The target was a predicted transcriptional regulator from Eubacteriales, possibly a single domain of that protein.

Target sequence: MRVKGITAKEKAEQLLRQAEAGEYLLQLRSKKGVSLAQLGEKVGVSANYLSEIERGLKVPSDLLIRELAGYYGTDENIIFKKYGKTPLAAIEEVNDNPTLQKTLTEIRRNKKLTDDQKQELYDKVYELYQEFINKGV

Starting nanobody, numbered sequentially along its chain: QVQLVESGGGLVQAGGSLRLSCAASGSISSIKFMGWYRQAPGKERELVAAIIIGGGGTYYADSVKGRFTISRDNAKNTVYLQMNSLKPEDTAVYYCAAKRGVDDPAYWGQGTQVTVSS

Predicted complex (target, then binder):
Amino acid sequence: MRVKGITAKEKAEQLLRQAEAGEYLLQLRSKKGVSLAQLGEKVGVSANYLSEIERGLKVPSDLLIRELAGYYGTDENIIFKKYGKTPLAAIEEVNDNPTLQKTLTEIRRNKKLTDDQKQELYDKVYELYQEFINKGV
Amino acid sequence: QVQLVESGGGLVQAGGSLRLSCAASGSISSIKFMGWYRQAPGKERELVAAIIIGGGGTYYADSVKGRFTISRDNAKNTVYLQMNSLKPEDTAVYYCAAKRGVDDPAYWGQGTQVTVSS
């Protein structure tokens, strides 16, 4: 019996996503006008490793994505999205807020809610947040 | 429109080698992925090896690492799969596939049979 794993279609998509994200990072470095060696010195990794990332051979860590985004002056969530990764800020918010962790875990495990009902709940939470912000609190 | 034509399959004894070819023609300038899949009777199709065109890397399934090598001849728009140290479990129909991007449909060849006898 096989343990559940990544499908052939998902693997092809992963490889393509890595290549597209790497090209985007290359374009950012090209616009910045810095060499791989200069970038490596700033973000604490080797020029060879950055070359592999830009060529789609390696996936950078979440922390390296954040450092690259900071250096390039771009929104880190754009880079996370291109890799198909959960934004690091969302992971940090869950880790830093036990009530949020508990709430999300309970919603996920609630057998009385359908997937559509869970989605509706999350949409309403976002609407509530939008209302809260728009009222100037 | 993209057309893929596989060749190089056949019957070989265990421990032997084969080289598969996949020639691509048509509107191929934006193809970013070319890969070899295989499907044995009664089994799911699996990605065996792939190459990302334009400076990307290669991928190999764990079952073939160190034995199979994918390469590309840019001048001929042809991708090769060199299969060494063949085993009976490598017996399958081998398909070439190509994709433009993550969200684009794959193009498929007709397949070539590889049979490895003990």

All structures and changes in binding described here were computed, and none was measured in the laboratory.

## Step 1: Phe33

When phenylalanine 33 to tyrosine was introduced in the binder's CDR1, the prediction was looser binding. Both rings rested against the target's Ala12 and Leu16, so the contacts did not explain the loss. The added hydroxyl may have suited this nonpolar patch poorly. Phe33 stayed.

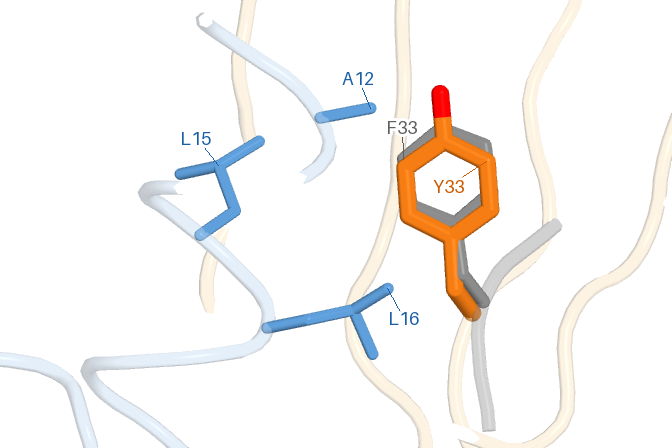
Phenylalanine 33 to tyrosine beside target Ala12, Leu15 and Leu16, with the old side chain gray, the new one orange and target residues blue. Each close-up shows one of several predicted models, with close polar atoms joined by dashes; the text counts only contacts that most of the models share.

## Step 2: Phe33

The phenylalanine 33 to leucine form was predicted to perform worse than the working design. It could not be placed reliably on the target, leaving no new contacts to read. With both tyrosine and leucine falling short, the site seemed to prefer a flat, wholly nonpolar ring, and phenylalanine was kept.

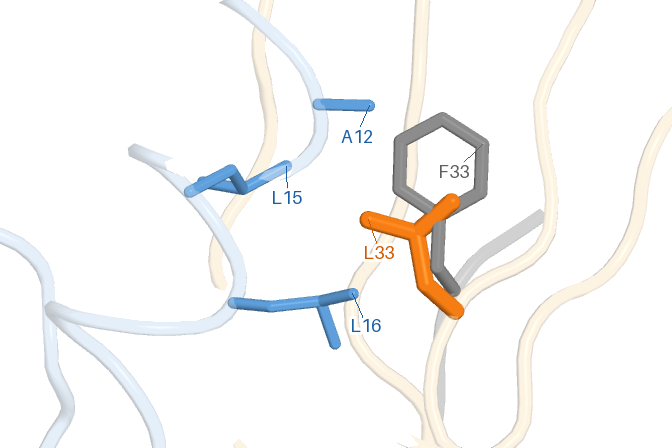
Phenylalanine 33 to leucine, with target Ala12, Leu15 and Leu16.

## Step 3: Ala50 and Gly101

According to the prediction, alanine 50 to phenylalanine in CDR2, together with glycine 101 to isoleucine in CDR3, made the binder far worse at holding the target. Ala50 had only grazed the target's Leu15, and Gly101 its Leu16 and Glu20. The variant had no dependable binding position. Crowding was a plausible cause, but neither substitution could be singled out, and both were dropped.

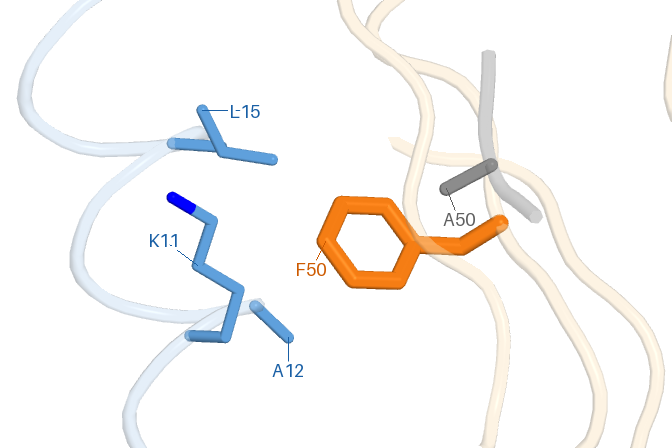
Alanine 50 to phenylalanine, with target Lys11, Ala12 and Leu15.

## Step 4: Gly56 and Gly57

With glycine 56 to methionine and glycine 57 to methionine in CDR2, computed binding came out about equal to that of the working design. Both glycines had lain at the fringe of the target's Arg55 and Leu57. Met56 merely brushed Arg55, while Met57 settled against the target's Leu15 and Leu57. The extra hydrophobic contact brought no net gain, and the pair was not kept.

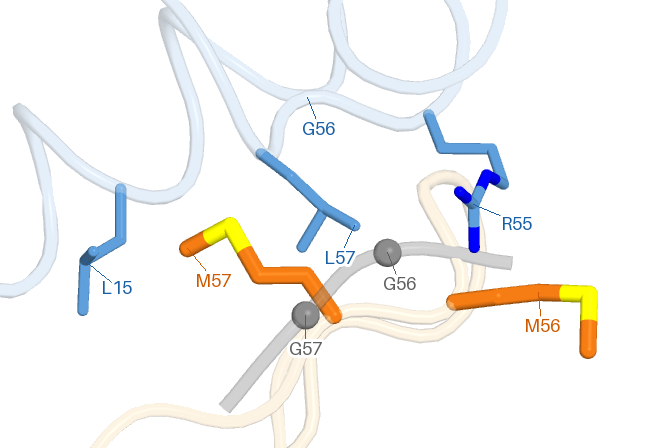
Glycine 56 to methionine and glycine 57 to methionine, with target Leu15, Arg55, Gly56 and Leu57.

## Step 5: Tyr59

Changing tyrosine 59 to valine in CDR2 helped predicted binding. Tyrosine had lain against the target's Lys11 and Leu15, whereas valine met Ala8, Lys11 and Ala12, and the whole binder shifted. Its Lys32 gained packing against the target's Leu16, Glu20 and Glu23. Meanwhile, Phe33 lost the target's Ala12, and framework residues Tyr37 and Leu47 lost Ala8 and Lys11, respectively.

A short, branched side chain probably let the binder sit more comfortably on this alanine-bearing stretch of helix. Val59 entered the working design.

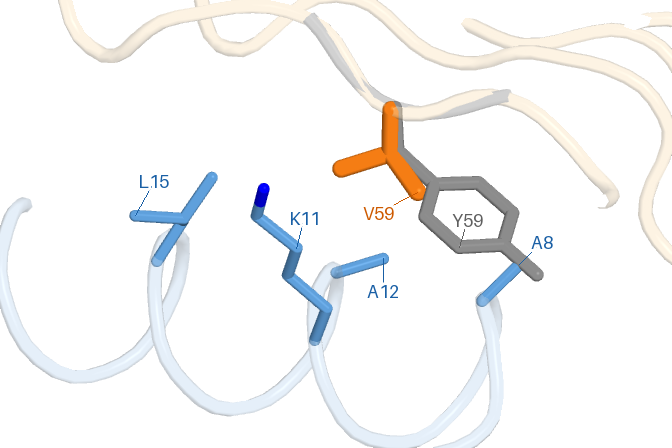
Tyrosine 59 to valine, with the old binder laid onto the new pose beside target Ala8, Lys11, Ala12 and Leu15.

## Step 6: Arg100

For arginine 100 to asparagine in CDR3, the computed effect on binding was negligible. Either residue made only glancing contact with the target's Leu16 and Glu20. Arginine had formed no salt bridge with that glutamate, which may explain why its charge was dispensable. Arg100 remained.

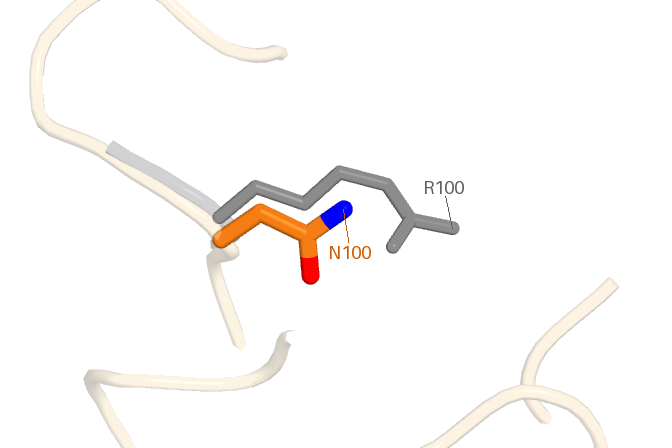
Arginine 100 to asparagine, with no target residue close enough to be drawn.

## Step 7: Ile52 and Val102

Introducing isoleucine 52 to phenylalanine in CDR2 and valine 102 to phenylalanine in CDR3 gave much looser predicted binding. Ile52 had covered the target's Leu15 and Leu16, but Phe52 lay on Leu16, Ala19 and Glu20. Phe102 preserved valine's packing against the target's Glu13, Leu16 and Arg17, along with its backbone hydrogen bond to Glu20.

The binder shifted, and its Lys32 came away from Leu16 and Glu20. Its Leu47 moved from the target's Ala8 to Ala12, and Val59 reached Leu15. The altered contacts made Phe52 the likelier cause, although it was not tested alone. Both substitutions were discarded.

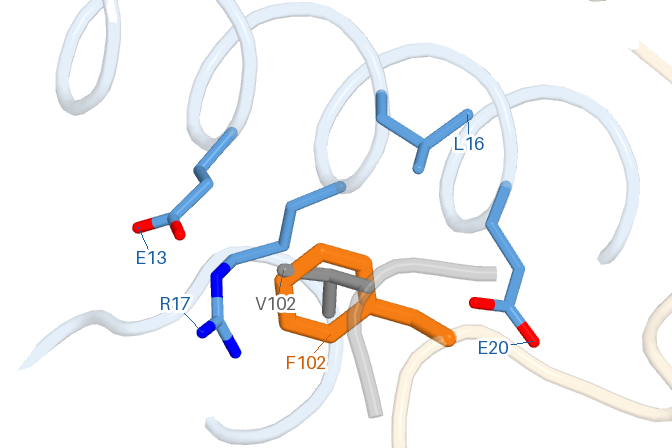
Valine 102 to phenylalanine, with target Glu13, Leu16, Arg17 and Glu20.

## Step 8: Asp104

The aspartate 104 to glutamate form was predicted to perform on a par with the working design. Asp104, in CDR3, had placed its negative charge near the target's Glu20, while glutamate made no consistent contact. Like charges repel, but separating these gave no benefit, suggesting that the repulsion had been mild. Asp104 was retained.

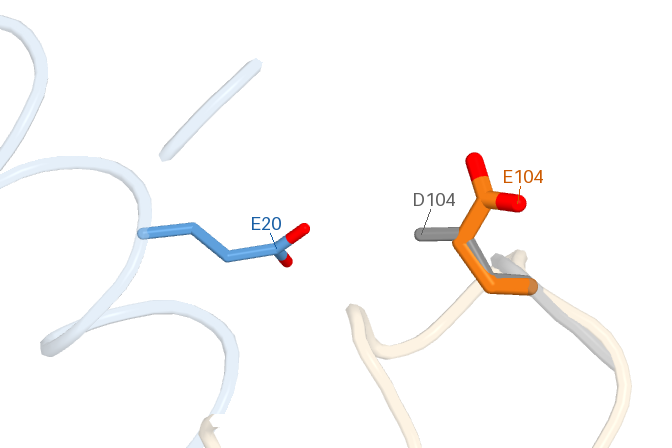
Aspartate 104 to glutamate, with target Glu20.

## Step 9: Gly56

By the prediction, glycine 56 to asparagine left the binder no better or worse at holding the target. Glycine had skimmed the target's Leu15 and Leu57, and asparagine skimmed only Leu57. The binder's Lys32 also lost its packing on Leu16. Like methionine earlier, asparagine found little to engage from this position, and Gly56 stayed.

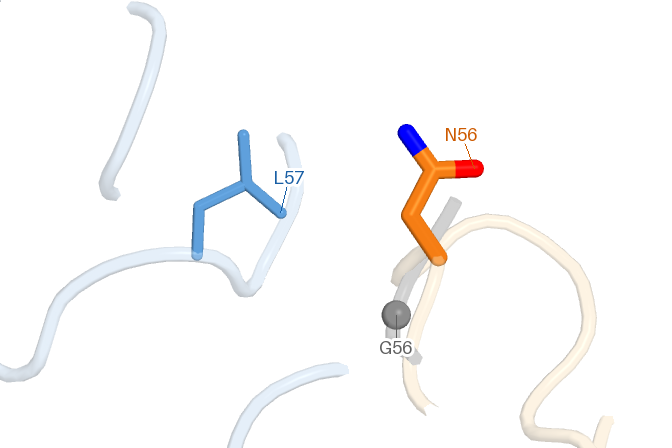
Glycine 56 to asparagine, with target Leu57.

## Step 10: Gly54 and Gly57

With glycine 54 to arginine and glycine 57 to serine in CDR2, modelled binding came out stronger than for the working design. Gly54 had scarcely reached the target's Arg55. Arginine lay along the target's Ala19, Glu23 and Arg55 and formed a hydrogen bond to the backbone of its Glu54. Ser57 lightly touched the target's Leu15 and Leu57, where glycine had made no lasting contact.

Elsewhere, the binder's Lys32 traded its packing on Leu16, Glu20 and Glu23 for an added salt bridge to Glu20, and Val102 gained packing on Glu20. Arginine's long chain and hydrogen-bonding tip appeared well suited to bridging these helical segments, but its contribution was not separated from serine's. Both were carried forward.

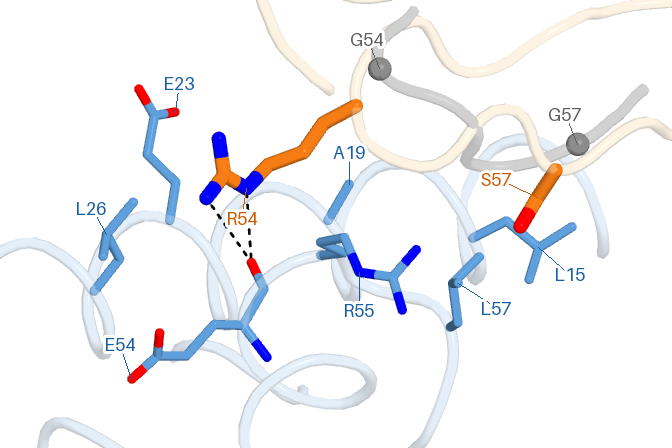
Glycine 54 to arginine and glycine 57 to serine, with target Leu15, Ala19, Glu23, Glu54, Arg55 and Leu57.

## Step 11: Lys32

The change of lysine 32 to tyrosine in CDR1 hurt predicted binding. Lysine had formed salt bridges with the target's Glu20 and Glu23, while the uncharged ring only leaned on Glu23. The binder's Arg54 took up a salt bridge to Glu23 but lost its packing there and on Ala19. Val102 lost its packing on Glu20, and Asp104 came close to that like charge. The acidic patch seemed to need a positive partner at position 32, so lysine stayed.

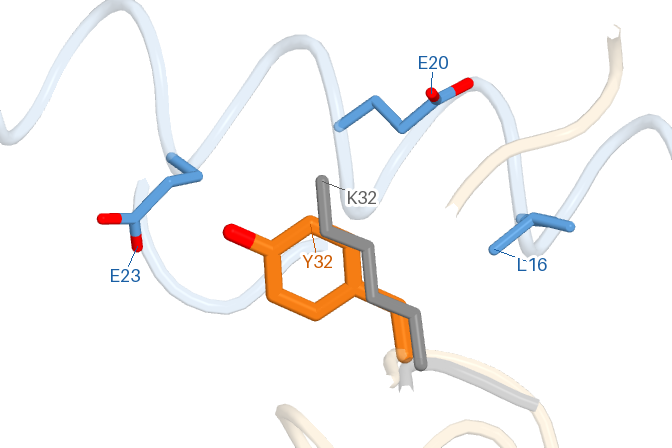
Lysine 32 to tyrosine, with target Leu16, Glu20 and Glu23.

## Step 12: Ile52

The predicted effect of isoleucine 52 to valine was essentially nil. Valine, one carbon smaller, still covered the target's Leu15 and Leu16. A compact, branched hydrophobic residue of either size appeared sufficient for these leucines, and Ile52 was left in place.

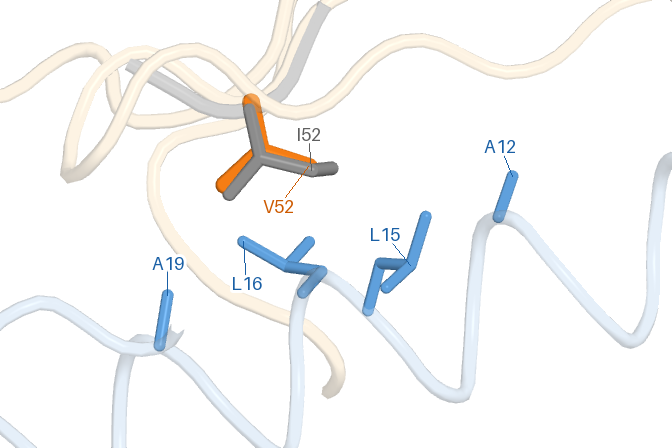
Isoleucine 52 to valine, with target Ala12, Leu15, Leu16 and Ala19.

## Step 13: Gly55

When glycine 55 to asparagine was introduced in CDR2, the prediction was tighter binding. Glycine had made only faint contact with the target's Arg55 and Leu57. Asparagine hydrogen-bonded to the backbone of the target's Arg55 and Gly56 and nestled against its Leu57. Where a helix gives way to a loop, backbone groups are often free to accept partners, and the short amide probably took advantage of this. Asn55 joined the working design.

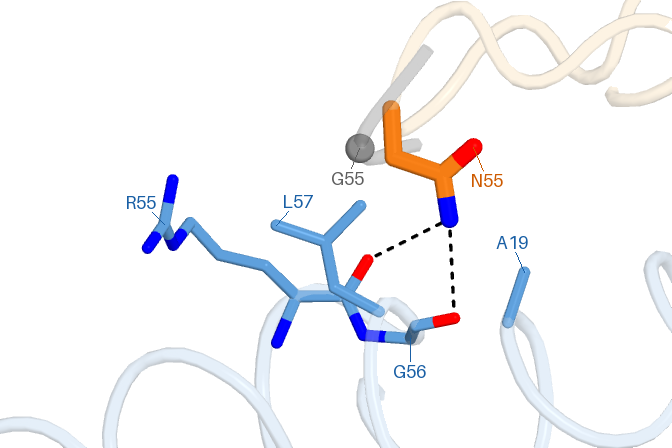
Glycine 55 to asparagine, with target Ala19, Arg55, Gly56 and Leu57.

## Step 14: Ala50

The alanine 50 to serine form performed about as well as the working design in the prediction. Both small residues just grazed the target's Ala12. The binder's Lys32 lost its salt bridge to Glu20 and Arg54 its packing on Ala19, so neither contact seemed indispensable. Ala50 was kept.

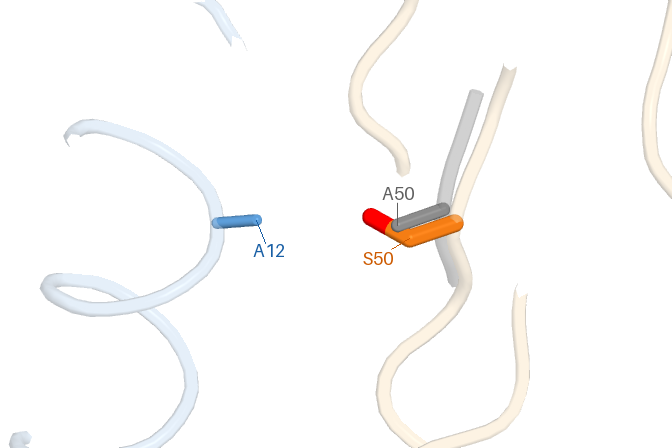
Alanine 50 to serine, with target Ala12.

## Step 15: Gly101

According to the prediction, glycine 101 to isoleucine, this time alone, made the binder worse at holding the target. Glycine had hovered near the target's Leu16 and Glu20. Isoleucine pressed against Glu20, which lost its salt bridge with the binder's Lys32 and its packing with Val102. The hydrophobic bulk may have crowded the glutamate or strained CDR3. This could have contributed to the loss in step 3, and Gly101 stayed.

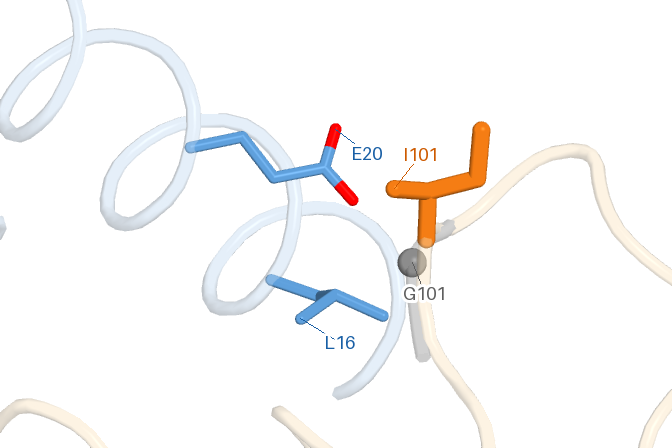
Glycine 101 to isoleucine, with target Leu16 and Glu20.

## Step 16: Asp103

With aspartate 103 to glutamate in CDR3, predicted binding came out level with the working design. Each acid formed a salt bridge with the target's Arg17, whose flexible side chain could presumably accommodate either length. Asp103 remained.

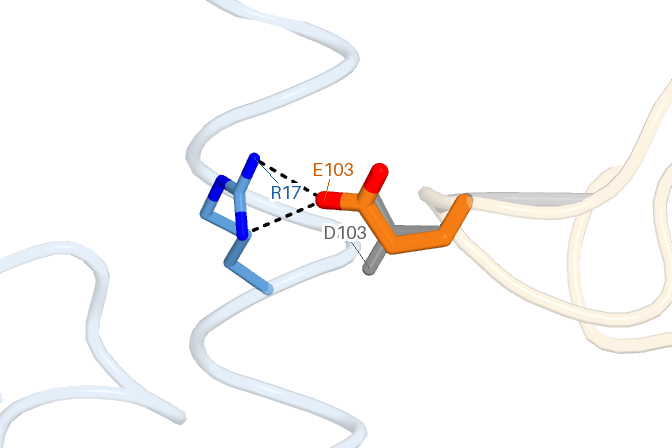
Aspartate 103 to glutamate, with target Arg17.

## Step 17: Gly101

Changing glycine 101 to tyrosine hurt computed binding. Where glycine had made only slight contact, the ring lay on the target's Glu20. As with isoleucine, the binder's Lys32 lost its salt bridge and Val102 its packing there, and Arg54 also left Ala19. Aliphatic and aromatic replacements had now both fared worse, suggesting a need for glycine's small size or backbone freedom. Glycine was retained.

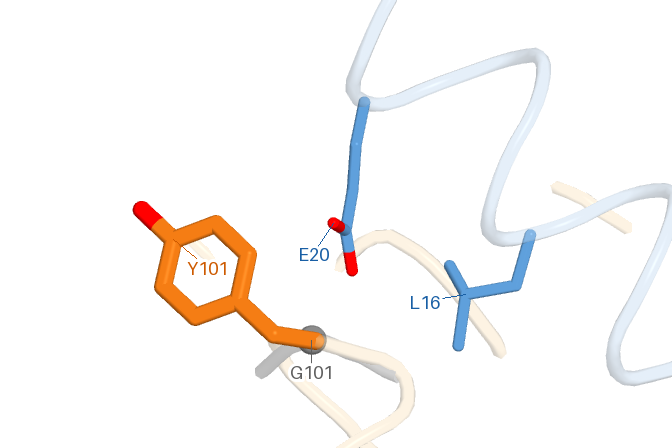
Glycine 101 to tyrosine, with target Leu16 and Glu20.

## Step 18: Val102

For valine 102 to tyrosine, the modelled effect on binding was neutral. Tyrosine kept valine's packing on the target's Glu13, Leu16 and Arg17 and the backbone hydrogen bond to Glu20. It gave up packing on Glu20, which the binder's Lys32 gained. It also formed a hydrogen bond to Arg17, while Asp103 lost its salt bridge there, so gains and losses may have cancelled. This tolerance of a ring added to the suspicion on Phe52 in step 7. Val102 stayed.

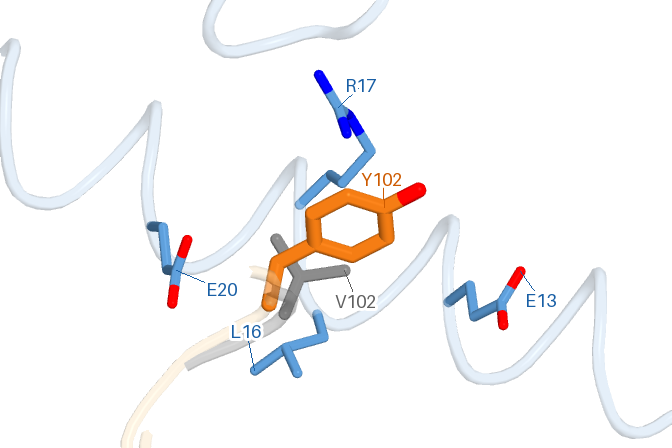
Valine 102 to tyrosine, with target Glu13, Leu16, Arg17 and Glu20.

## The final design

The best design was the one reached in step 13. It carried glycine 54 to arginine, glycine 55 to asparagine, glycine 57 to serine and tyrosine 59 to valine, all in CDR2. It was predicted to bind far better than the starting nanobody, and its interface was modelled with confidence.

Final sequence: QVQLVESGGGLVQAGGSLRLSCAASGSISSIKFMGWYRQAPGKERELVAAIIIRNGSTVYADSVKGRFTISRDNAKNTVYLQMNSLKPEDTAVYYCAAKRGVDDPAYWGQGTQVTVSS

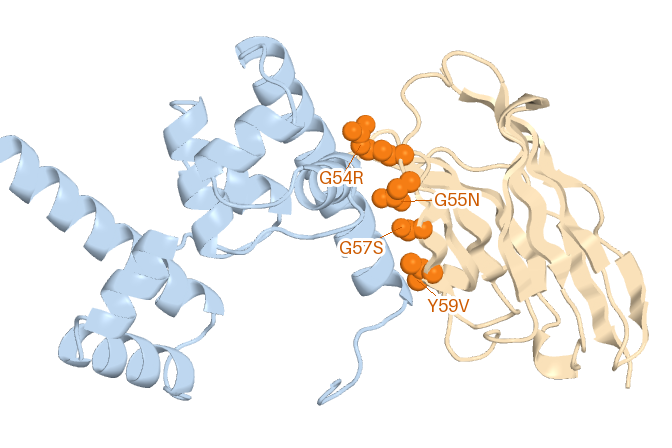
The whole final complex, with the target pale blue, the binder pale orange and side chains that differ from the start as orange spheres.

## What the target wanted

The predictions favored nonpolar cover for the target helix running through Ala8, Ala12, Leu15 and Leu16. The binder supplied phenylalanine at 33, isoleucine or valine at 52, a compact valine at 59 and the framework's Leu47. Valine or tyrosine at 102 extended the cover to the target's Glu13 and Arg17, while its backbone bonded to Glu20.

Around that core, the predictions favored lysine at 32 for the target's Glu20 and Glu23. Either acid served at 103, opposite Arg17. Arginine at 54, tested only alongside serine at 57, and asparagine at 55 reached the target's backbone from Glu54 to Gly56.

The substitutions to avoid, by these predictions, were tyrosine or leucine at 33, tyrosine at 32 and bulky residues at 101. Phenylalanine at 50 or 52 was also suspect, although each was tried only in a pair. Those tried at 56, 100 and 104 made little difference.